A tryptophan, the bulkiest of side chains, lies on one of the strands that form this binding site, among small polar neighbors and flanking loops. The target is an RSAM target protein of the CGCGG family from Natrinema, and the binder is a helical minibinder of 91 residues.

Target sequence: MTEDVSGVEPVTRGEHDASWSANLEGPEHAMDRDLIVEQAKDAIVATTAGYHVNLVTHGDHGHPETYLWDELEAAFDGLRLEYVDQCGCGGHVTRAHVLEE

Starting binder: LEEELKRAAREIVYLAVGPSPEGTRELIRYMEIALTPEEFLNDIVNFIEYHAYERPKARAKALKRLEEMREWIKERFEEYKAARAARKAAQ

Predicted structure:
């Protein structure tokens, strides 16, 4: 049974066997920091080991180091996070490398 | 060079979902952050599959057009990244 009853679309509809980018900078993300954390975890789950996902988080919540990175490191072993840049749109980019053992 | 890639992005967005400035900005963002041309192409595929999920004919048309432009996009992307790196190094 799906729990997506709020009308929020999933961050991805499939698994990624290549490095990719997840858009966490939509209006729904601006209003809901917990959604960013949840969908960042979903994006990492969808990423095959050996690849990375670029997590583009909404700038209204400030630097992702302050609220996101501890949550991700707590949820996953074998993860390497790096801060890439703040894009011209104001969003922050975290590159999450899903390490092979 | 950058304008050529932006026009290609707009064309892909149009085929996938119709005119969408928001979709075009999303692809341009991916252009800015991708490390390799293959990563950027994969981001475009993901964009098409995600946003045209319930529109299979539009999805197929956009994917076909992307395949026609694949090599062109790779070449333009590498030139874009080299130029961007040169500008940052000059600062």
């Amino acid at each position: 049974m799906t729990e997506d009853v709020s009308g929020v679309e999933p961050v991805t509809r499939g698994e990624h066997d290549a490095s990719w980018s997840a858009n966490l900078e939509g209006p729904e993300h601006a209003m809901d920091r917990d959604l960013i954390v949840e969908q960042a975890k979903d994006a990492i789950v969808a990423t095959t080991a050996g690849y990375h996902v670029n997590l583009v988080t909404h700038g209204d919540h400030g630097h992702p180091e302050t609220y996101l990175w501890d949550e991700l490191e707590a949820a996953f072993d074998g993860l390497r996070l790096e801060y890439v840049d703040q894009c011209g749109c104001g969003g922050h980019v975290t590159r999450a490398h899903v390490l092979e053992e | 060079l950058e304008e050529e890639l932006k026009r290609a992005a707009r064309e892909i967005v149009y085929l996938a979902v119709g005119p969408s400035p928001e979709g075009t900005r999303e692809l341009i963002r991916y252009m800015e952050i991708a490390l390799t041309p293959e990563e950027f192409l994969n981001d475009i595929v993901n964009f098409i599959e995600y946003h045209a999920y319930e529109r299979p004919k539009a999805r197929a048309k956009a994917l076909k057009r992307l395949e026609e432009m694949r090599e062109w996009i790779k070449e333009r992307f590498e030139e874009y990244k080299a130029a961007r790196a040169a500008r940052k190094a000059a600062q």

All structures and outcomes here come from computation, and none from an assay. Each variant carries one or more swaps in the binder and is compared with the template, the best design up to that point.

## Variant 1: position 37

p.Pro37Glu is predicted to be beneficial and becomes the template. Neither proline nor glutamate at this helix 3 position keeps steady contact with the target. Glutamate may suit the helix better, but the contacts do not explain the gain.

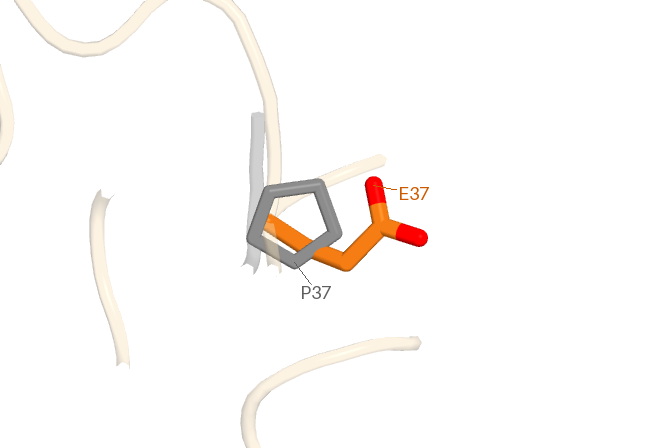
The p.Pro37Glu site, with the old side chain gray, the new one orange and no target residue (blue in other close-ups) near enough to draw. Dashes in these pictures mark polar contacts in a single prediction; the text counts only contacts that most of the models share.

## Variant 2: positions 29 and 30

p.Arg29Trp + p.Tyr30Phe is expected to reduce affinity. In helix 2, Arg29 forms a salt bridge with target Glu25 and rests against Cys87 and Cys89, whereas tryptophan lies against Val56 and Cys89. Phe30 keeps the tyrosine's packing on target Ser21. The contacts change most at position 29, but neither swap is tested alone.

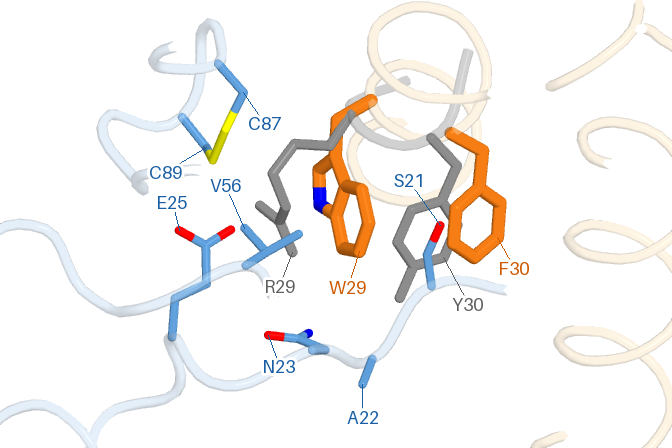
p.Arg29Trp + p.Tyr30Phe with target Ser21, Glu25, Val56, Cys87 and Cys89.

## Variant 3: positions 26 and 42

p.Glu26Ser + p.Asn42Leu is computed to be strongly unfavorable. Serine in helix 2 scarcely reaches target Asn23, against which Glu26 packs. In helix 3, leucine cannot reproduce the hydrogen bond from Asn42 to the target's Ser19 backbone and only grazes Ala18. Either loss could matter.

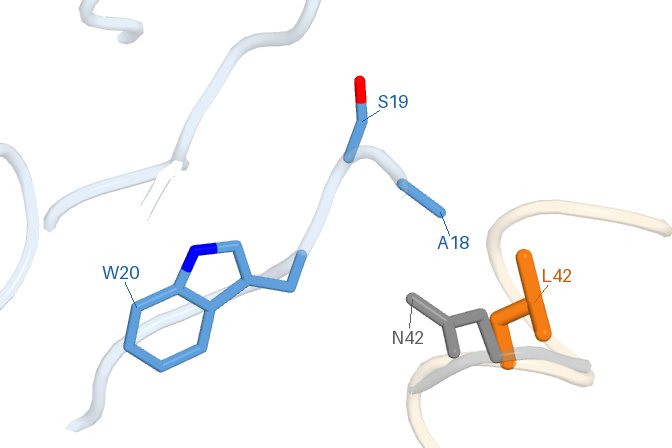
p.Asn42Leu with target Ala18, Ser19 and Trp20.

## Variant 4: positions 32 and 53

p.Glu32Leu + p.Tyr53Gln is predicted to impair binding severely. In the template, Glu32 of helix 2 brushes target Cys87 and Gly88, and the loop residue Tyr53 lies against target Arg13. Losing a ring beside that arginine may be costly, but the variant cannot be placed reliably on the target, so its contacts are unknown.

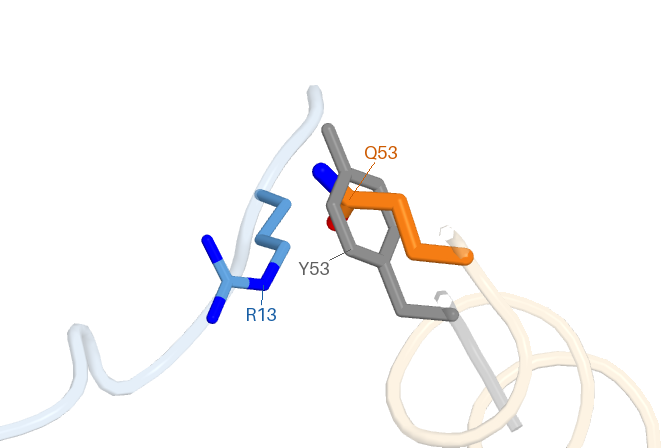
p.Tyr53Gln with target Arg13.

## Variant 5: positions 29 and 35

p.Arg29Tyr + p.Leu35Trp is expected to be a much weaker binder. Large rings replace both the arginine paired with target Glu25 and the loop leucine that rests on target Arg95. Crowding is plausible, although no trustworthy complex emerges to show it.

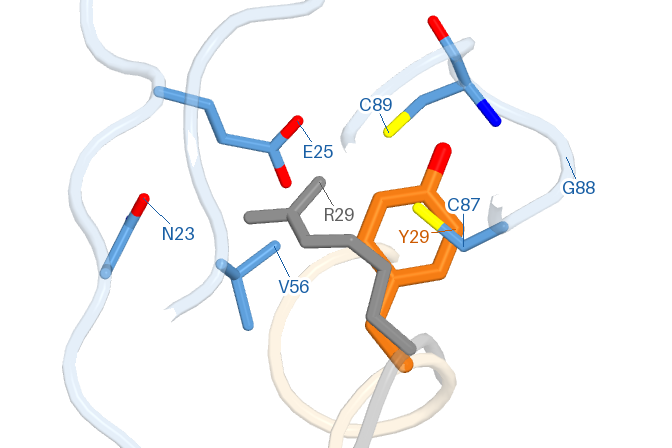
p.Arg29Tyr with target Glu25, Cys87 and Cys89.

## Variant 6: positions 26 and 30

p.Glu26Leu + p.Tyr30Leu is predicted to be highly deleterious, and its binding mode is uncertain. The original residues, a helical turn apart, cover target Asn23 and Ser21. Leucines may be a poor match for this polar stretch of strand.

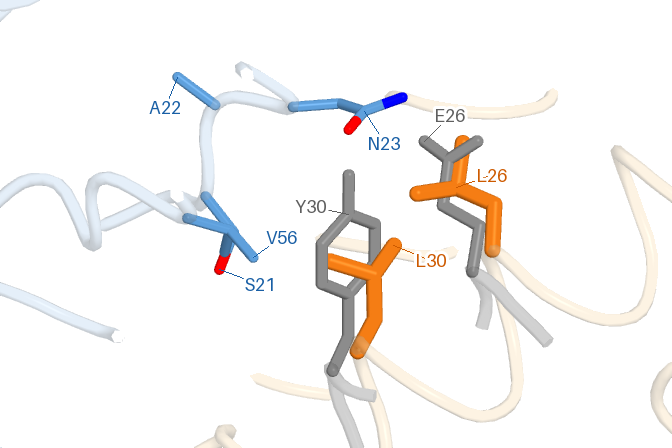
p.Glu26Leu + p.Tyr30Leu with target Ser21, Ala22 and Asn23.

## Variant 7: positions 32 and 35

p.Glu32Val + p.Leu35Glu is computed to be unfavorable. Valine gives up the glutamate's light touch on target Cys87 and Gly88. Glu35 still packs against target Arg95 and adds a salt bridge to it, yet this charge pairing does not bring a net gain.

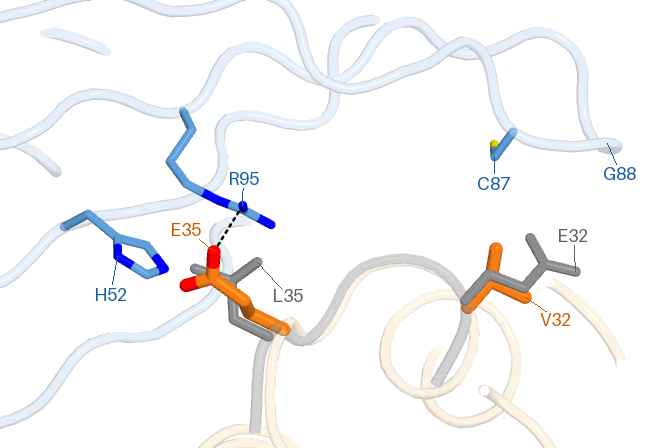
p.Glu32Val + p.Leu35Glu with target His52, Cys87, Gly88 and Arg95.

## Variant 8: position 50

p.Tyr50Gln is expected to weaken binding. Tyr50, in helix 3, hydrogen-bonds to the backbone of target Pro10 and lies across Thr12 and Arg13. Glutamine keeps the bond and the Arg13 contact but leaves Thr12, suggesting that the ring's broad surface contributes as well as its hydroxyl.

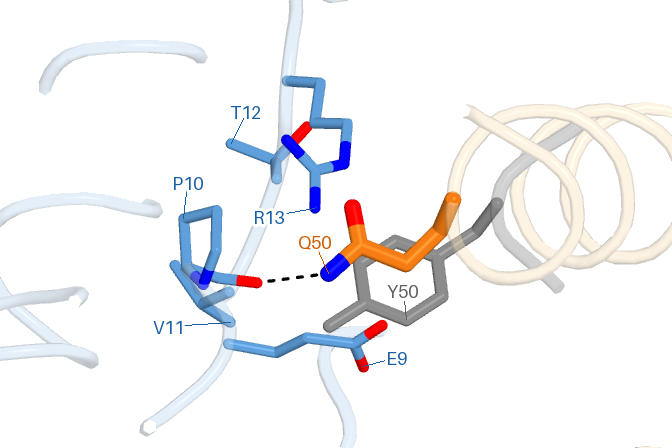
p.Tyr50Gln with target Pro10, Thr12 and Arg13.

## Variant 9: positions 29 and 43

p.Arg29Lys + p.Asp43Glu is predicted to be deleterious, although both charges are conserved. Lysine retains target Cys87 but loses Glu25 and Cys89. In helix 3, Glu43 preserves the aspartate's hydrogen bonding to the side chain and backbone of target Ser21, and also reaches Trp20. The cost cannot be assigned to either swap.

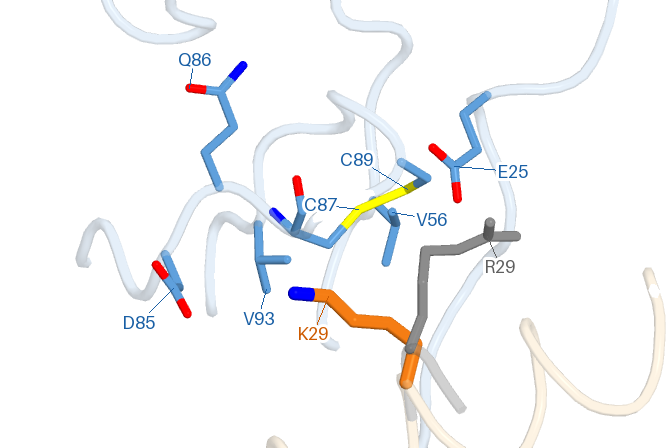
p.Arg29Lys with target Glu25, Cys87 and Cys89.

## Variant 10: position 33

p.Ile33Leu is expected to reduce affinity. Ile33, in helix 2, sits against target Asn54 and Val93, and its backbone hydrogen-bonds to Arg95. Leucine keeps the Val93 and Arg95 contacts but loses Asn54. Since the residues are isomers, shape is the likely cause.

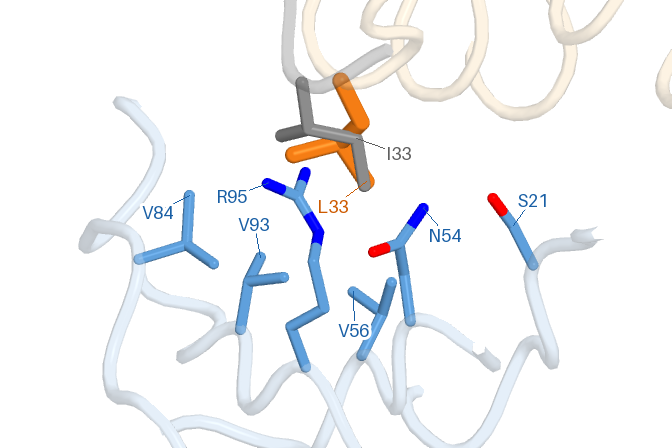
p.Ile33Leu with target Asn54, Val93 and Arg95.

## Variant 11: position 42

p.Asn42Gln is computed to be unfavorable. The longer amide trades the hydrogen bond to the target's Ser19 backbone for packing on Ala18. Binder Ile33 and Glu39 also lose their packing on target Asn54 and Ser19, respectively. The bond appears to depend on asparagine's shorter reach.

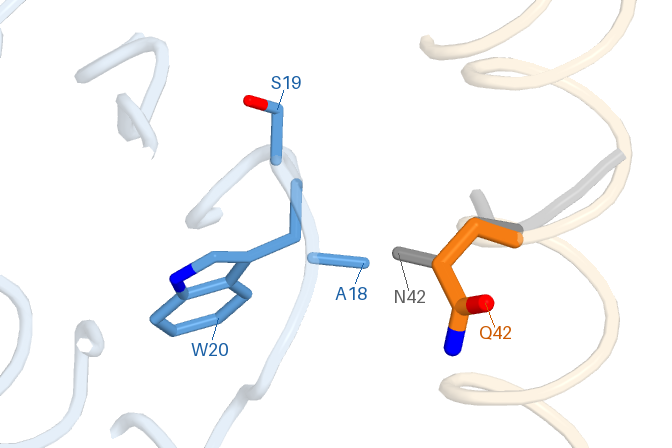
p.Asn42Gln with target Ala18, Ser19 and Trp20.

## Variant 12: position 50

p.Tyr50Glu is predicted to impair binding greatly. Glutamate removes the ring that covers target Thr12 and Arg13 and, when charged, cannot donate a hydrogen bond to the Pro10 backbone. This explanation is tentative, because the complex is not modelled with confidence.

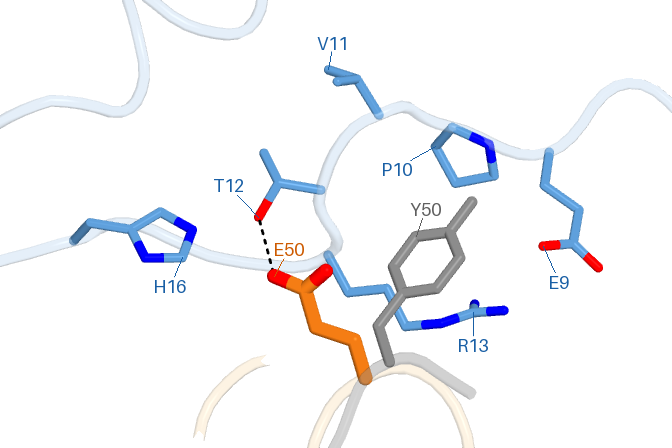
p.Tyr50Glu with target Pro10, Thr12 and Arg13.

## Variant 13: positions 30 and 43

p.Tyr30Asn + p.Asp43Met is expected to be a far weaker binder. Asparagine makes only glancing contact with target Ser21, and methionine exchanges the hydrogen bonding to that serine for packing on Trp20. Leaving Ser21 without these partners probably outweighs the new nonpolar contact.

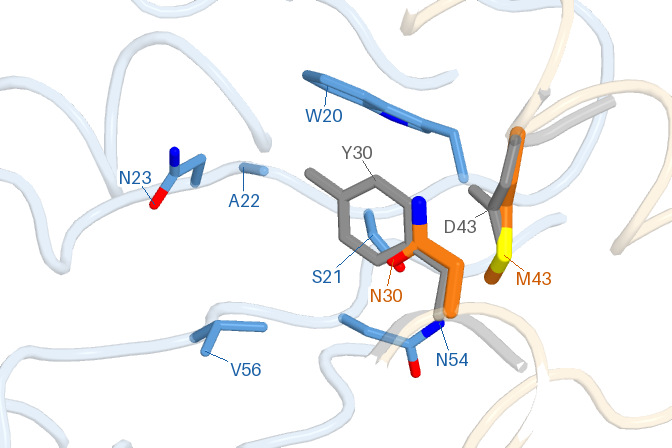
p.Tyr30Asn + p.Asp43Met with target Trp20 and Ser21.

## Variant 14: positions 29 and 63

p.Arg29Ala + p.Leu63Phe is predicted to improve binding, and both swaps enter the template. Alanine touches target Cys87 and gives up Glu25 and Cys89, so the salt bridge is dispensable in this combination. Nearby, binder Glu32 gains a hydrogen bond to the target's Gly88 backbone, and Ile33 reaches target Val84. Position 63, in helix 4, has no steady target contact before or after. A small residue at 29 may let helix 2 settle closer, but Phe63 could also contribute indirectly.

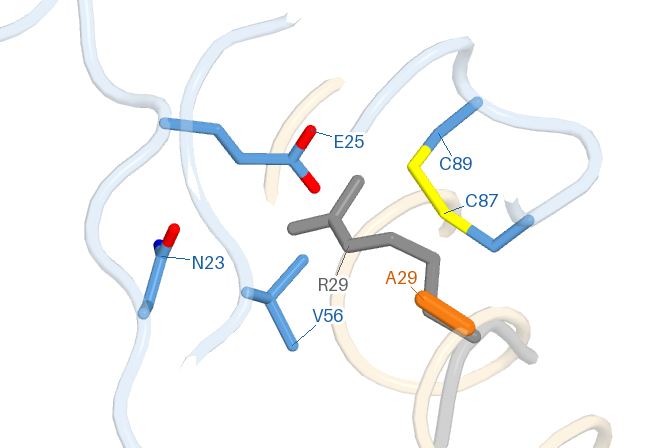
p.Arg29Ala with target Glu25, Cys87 and Cys89.

## Variant 15: position 9

p.Ala9Leu is expected to enhance affinity and is carried forward. Neither residue at this helix 1 position engages the target steadily. Better packing within the binder is possible, though the interface contacts offer no explanation.

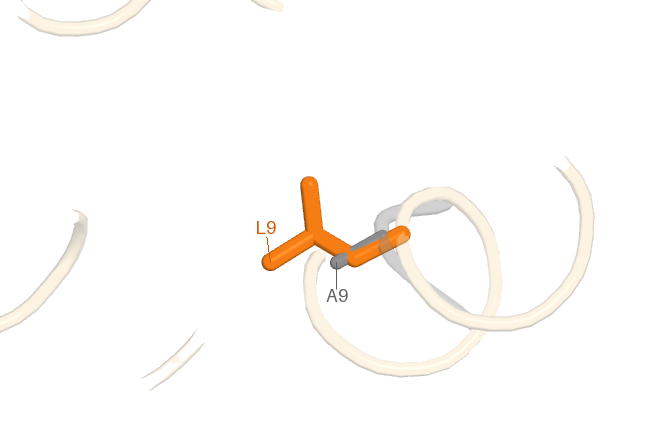
The p.Ala9Leu site, with no target residue near enough to draw.

## Variant 16: position 42

p.Asn42Gln, now on the updated template, is predicted to be strongly deleterious. Glutamine again rests on target Ala18 and forfeits the hydrogen bond to the Ser19 backbone. The same loss in a second background supports a specific role for asparagine.

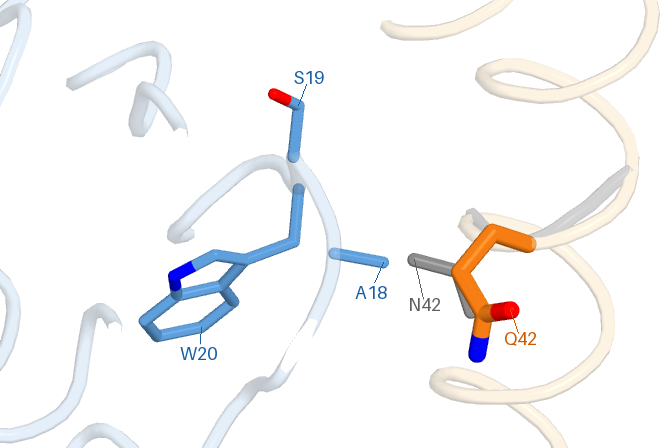
p.Asn42Gln in the updated template, with target Ala18, Ser19 and Trp20.

## Variant 17: positions 26 and 27

p.Glu26Gln + p.Leu27Met is computed to be very unfavorable. In this template, Glu26 both packs against and hydrogen-bonds to target Asn23, while glutamine keeps only the packing. Binder Ile33 also loses target Val84. Position 27 makes no steady target contact with either side chain, but an effect through the fold cannot be excluded.

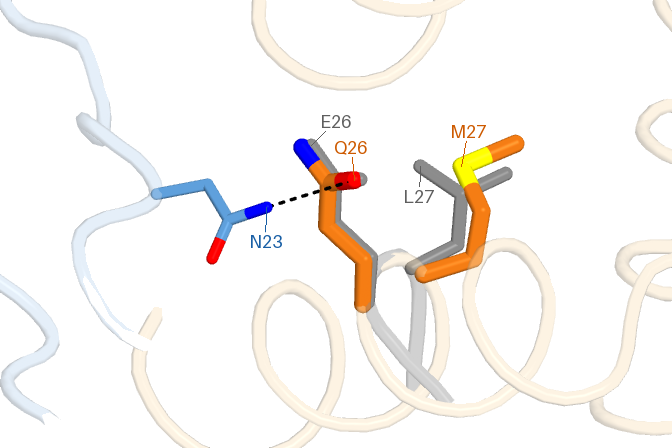
p.Glu26Gln + p.Leu27Met with target Asn23.

## Variant 18: positions 32 and 50

p.Glu32Met + p.Tyr50Glu is expected to reduce affinity sharply. Methionine loses the hydrogen bond to the target's Gly88 backbone. Glu50 forms a salt bridge with target Arg13 and hydrogen-bonds to Thr12 and the Arg13 backbone, but abandons Pro10. As in variant 7, pairing an acid with a target arginine accompanies a net loss.

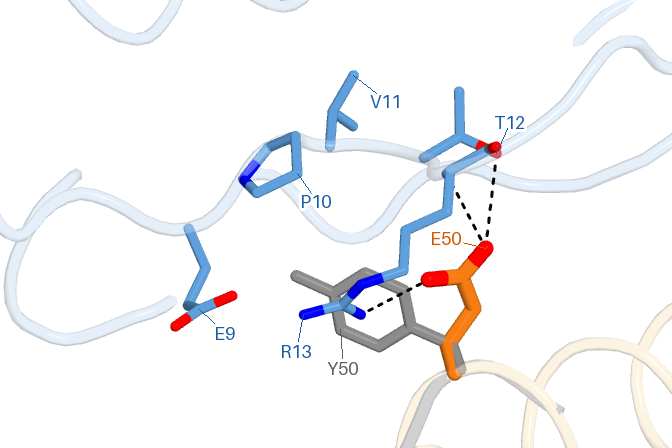
p.Tyr50Glu with target Pro10, Thr12 and Arg13.

## The final design and the target's preferences

The best design is variant 15, which carries p.Ala9Leu + p.Arg29Ala + p.Pro37Glu + p.Leu63Phe. It is predicted to bind far better than the starting design, with a confidently modelled interface. Of the changed residues, only Ala29 steadily touches the target.

Final binder: LEEELKRALREIVYLAVGPSPEGTRELIAYMEIALTEEEFLNDIVNFIEYHAYERPKARAKAFKRLEEMREWIKERFEEYKAARAARKAAQ

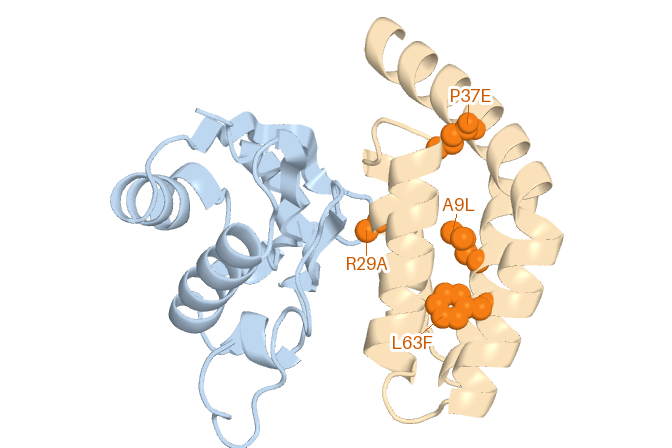
The final complex, with the target pale blue, the binder pale orange and side chains that differ from the start as orange spheres.

The predictions favor short polar side chains on helix 3 along the target's Ser19–Ser21 strand: Asn42 for the Ser19 backbone and Asp43 for Ser21. Binder Glu39, never swapped, hydrogen-bonds to target His52 and Asn54. They also favor the branching of Ile33 against target Asn54, Val84 and Val93, and the ring and hydroxyl of Tyr50 on the Pro10–Arg13 loop. Single swaps support the choices at 33, 42 and 50.

Evidence from combined swaps is less direct. It favors Glu26 at target Asn23, a small residue at 29 beside Cys87, Tyr30 over Ser21, Glu32 at the Gly88 backbone, Leu35 on Arg95 and Tyr53 on Arg13.

The predictions argue against lengthening Asn42, placing large rings at 29, replacing hydrogen-bonding side chains with nonpolar ones, and trading packing residues for acids merely because a target arginine is near. With these contacts preserved, positions away from the interface are worth exploring, since every predicted gain includes a swap at one.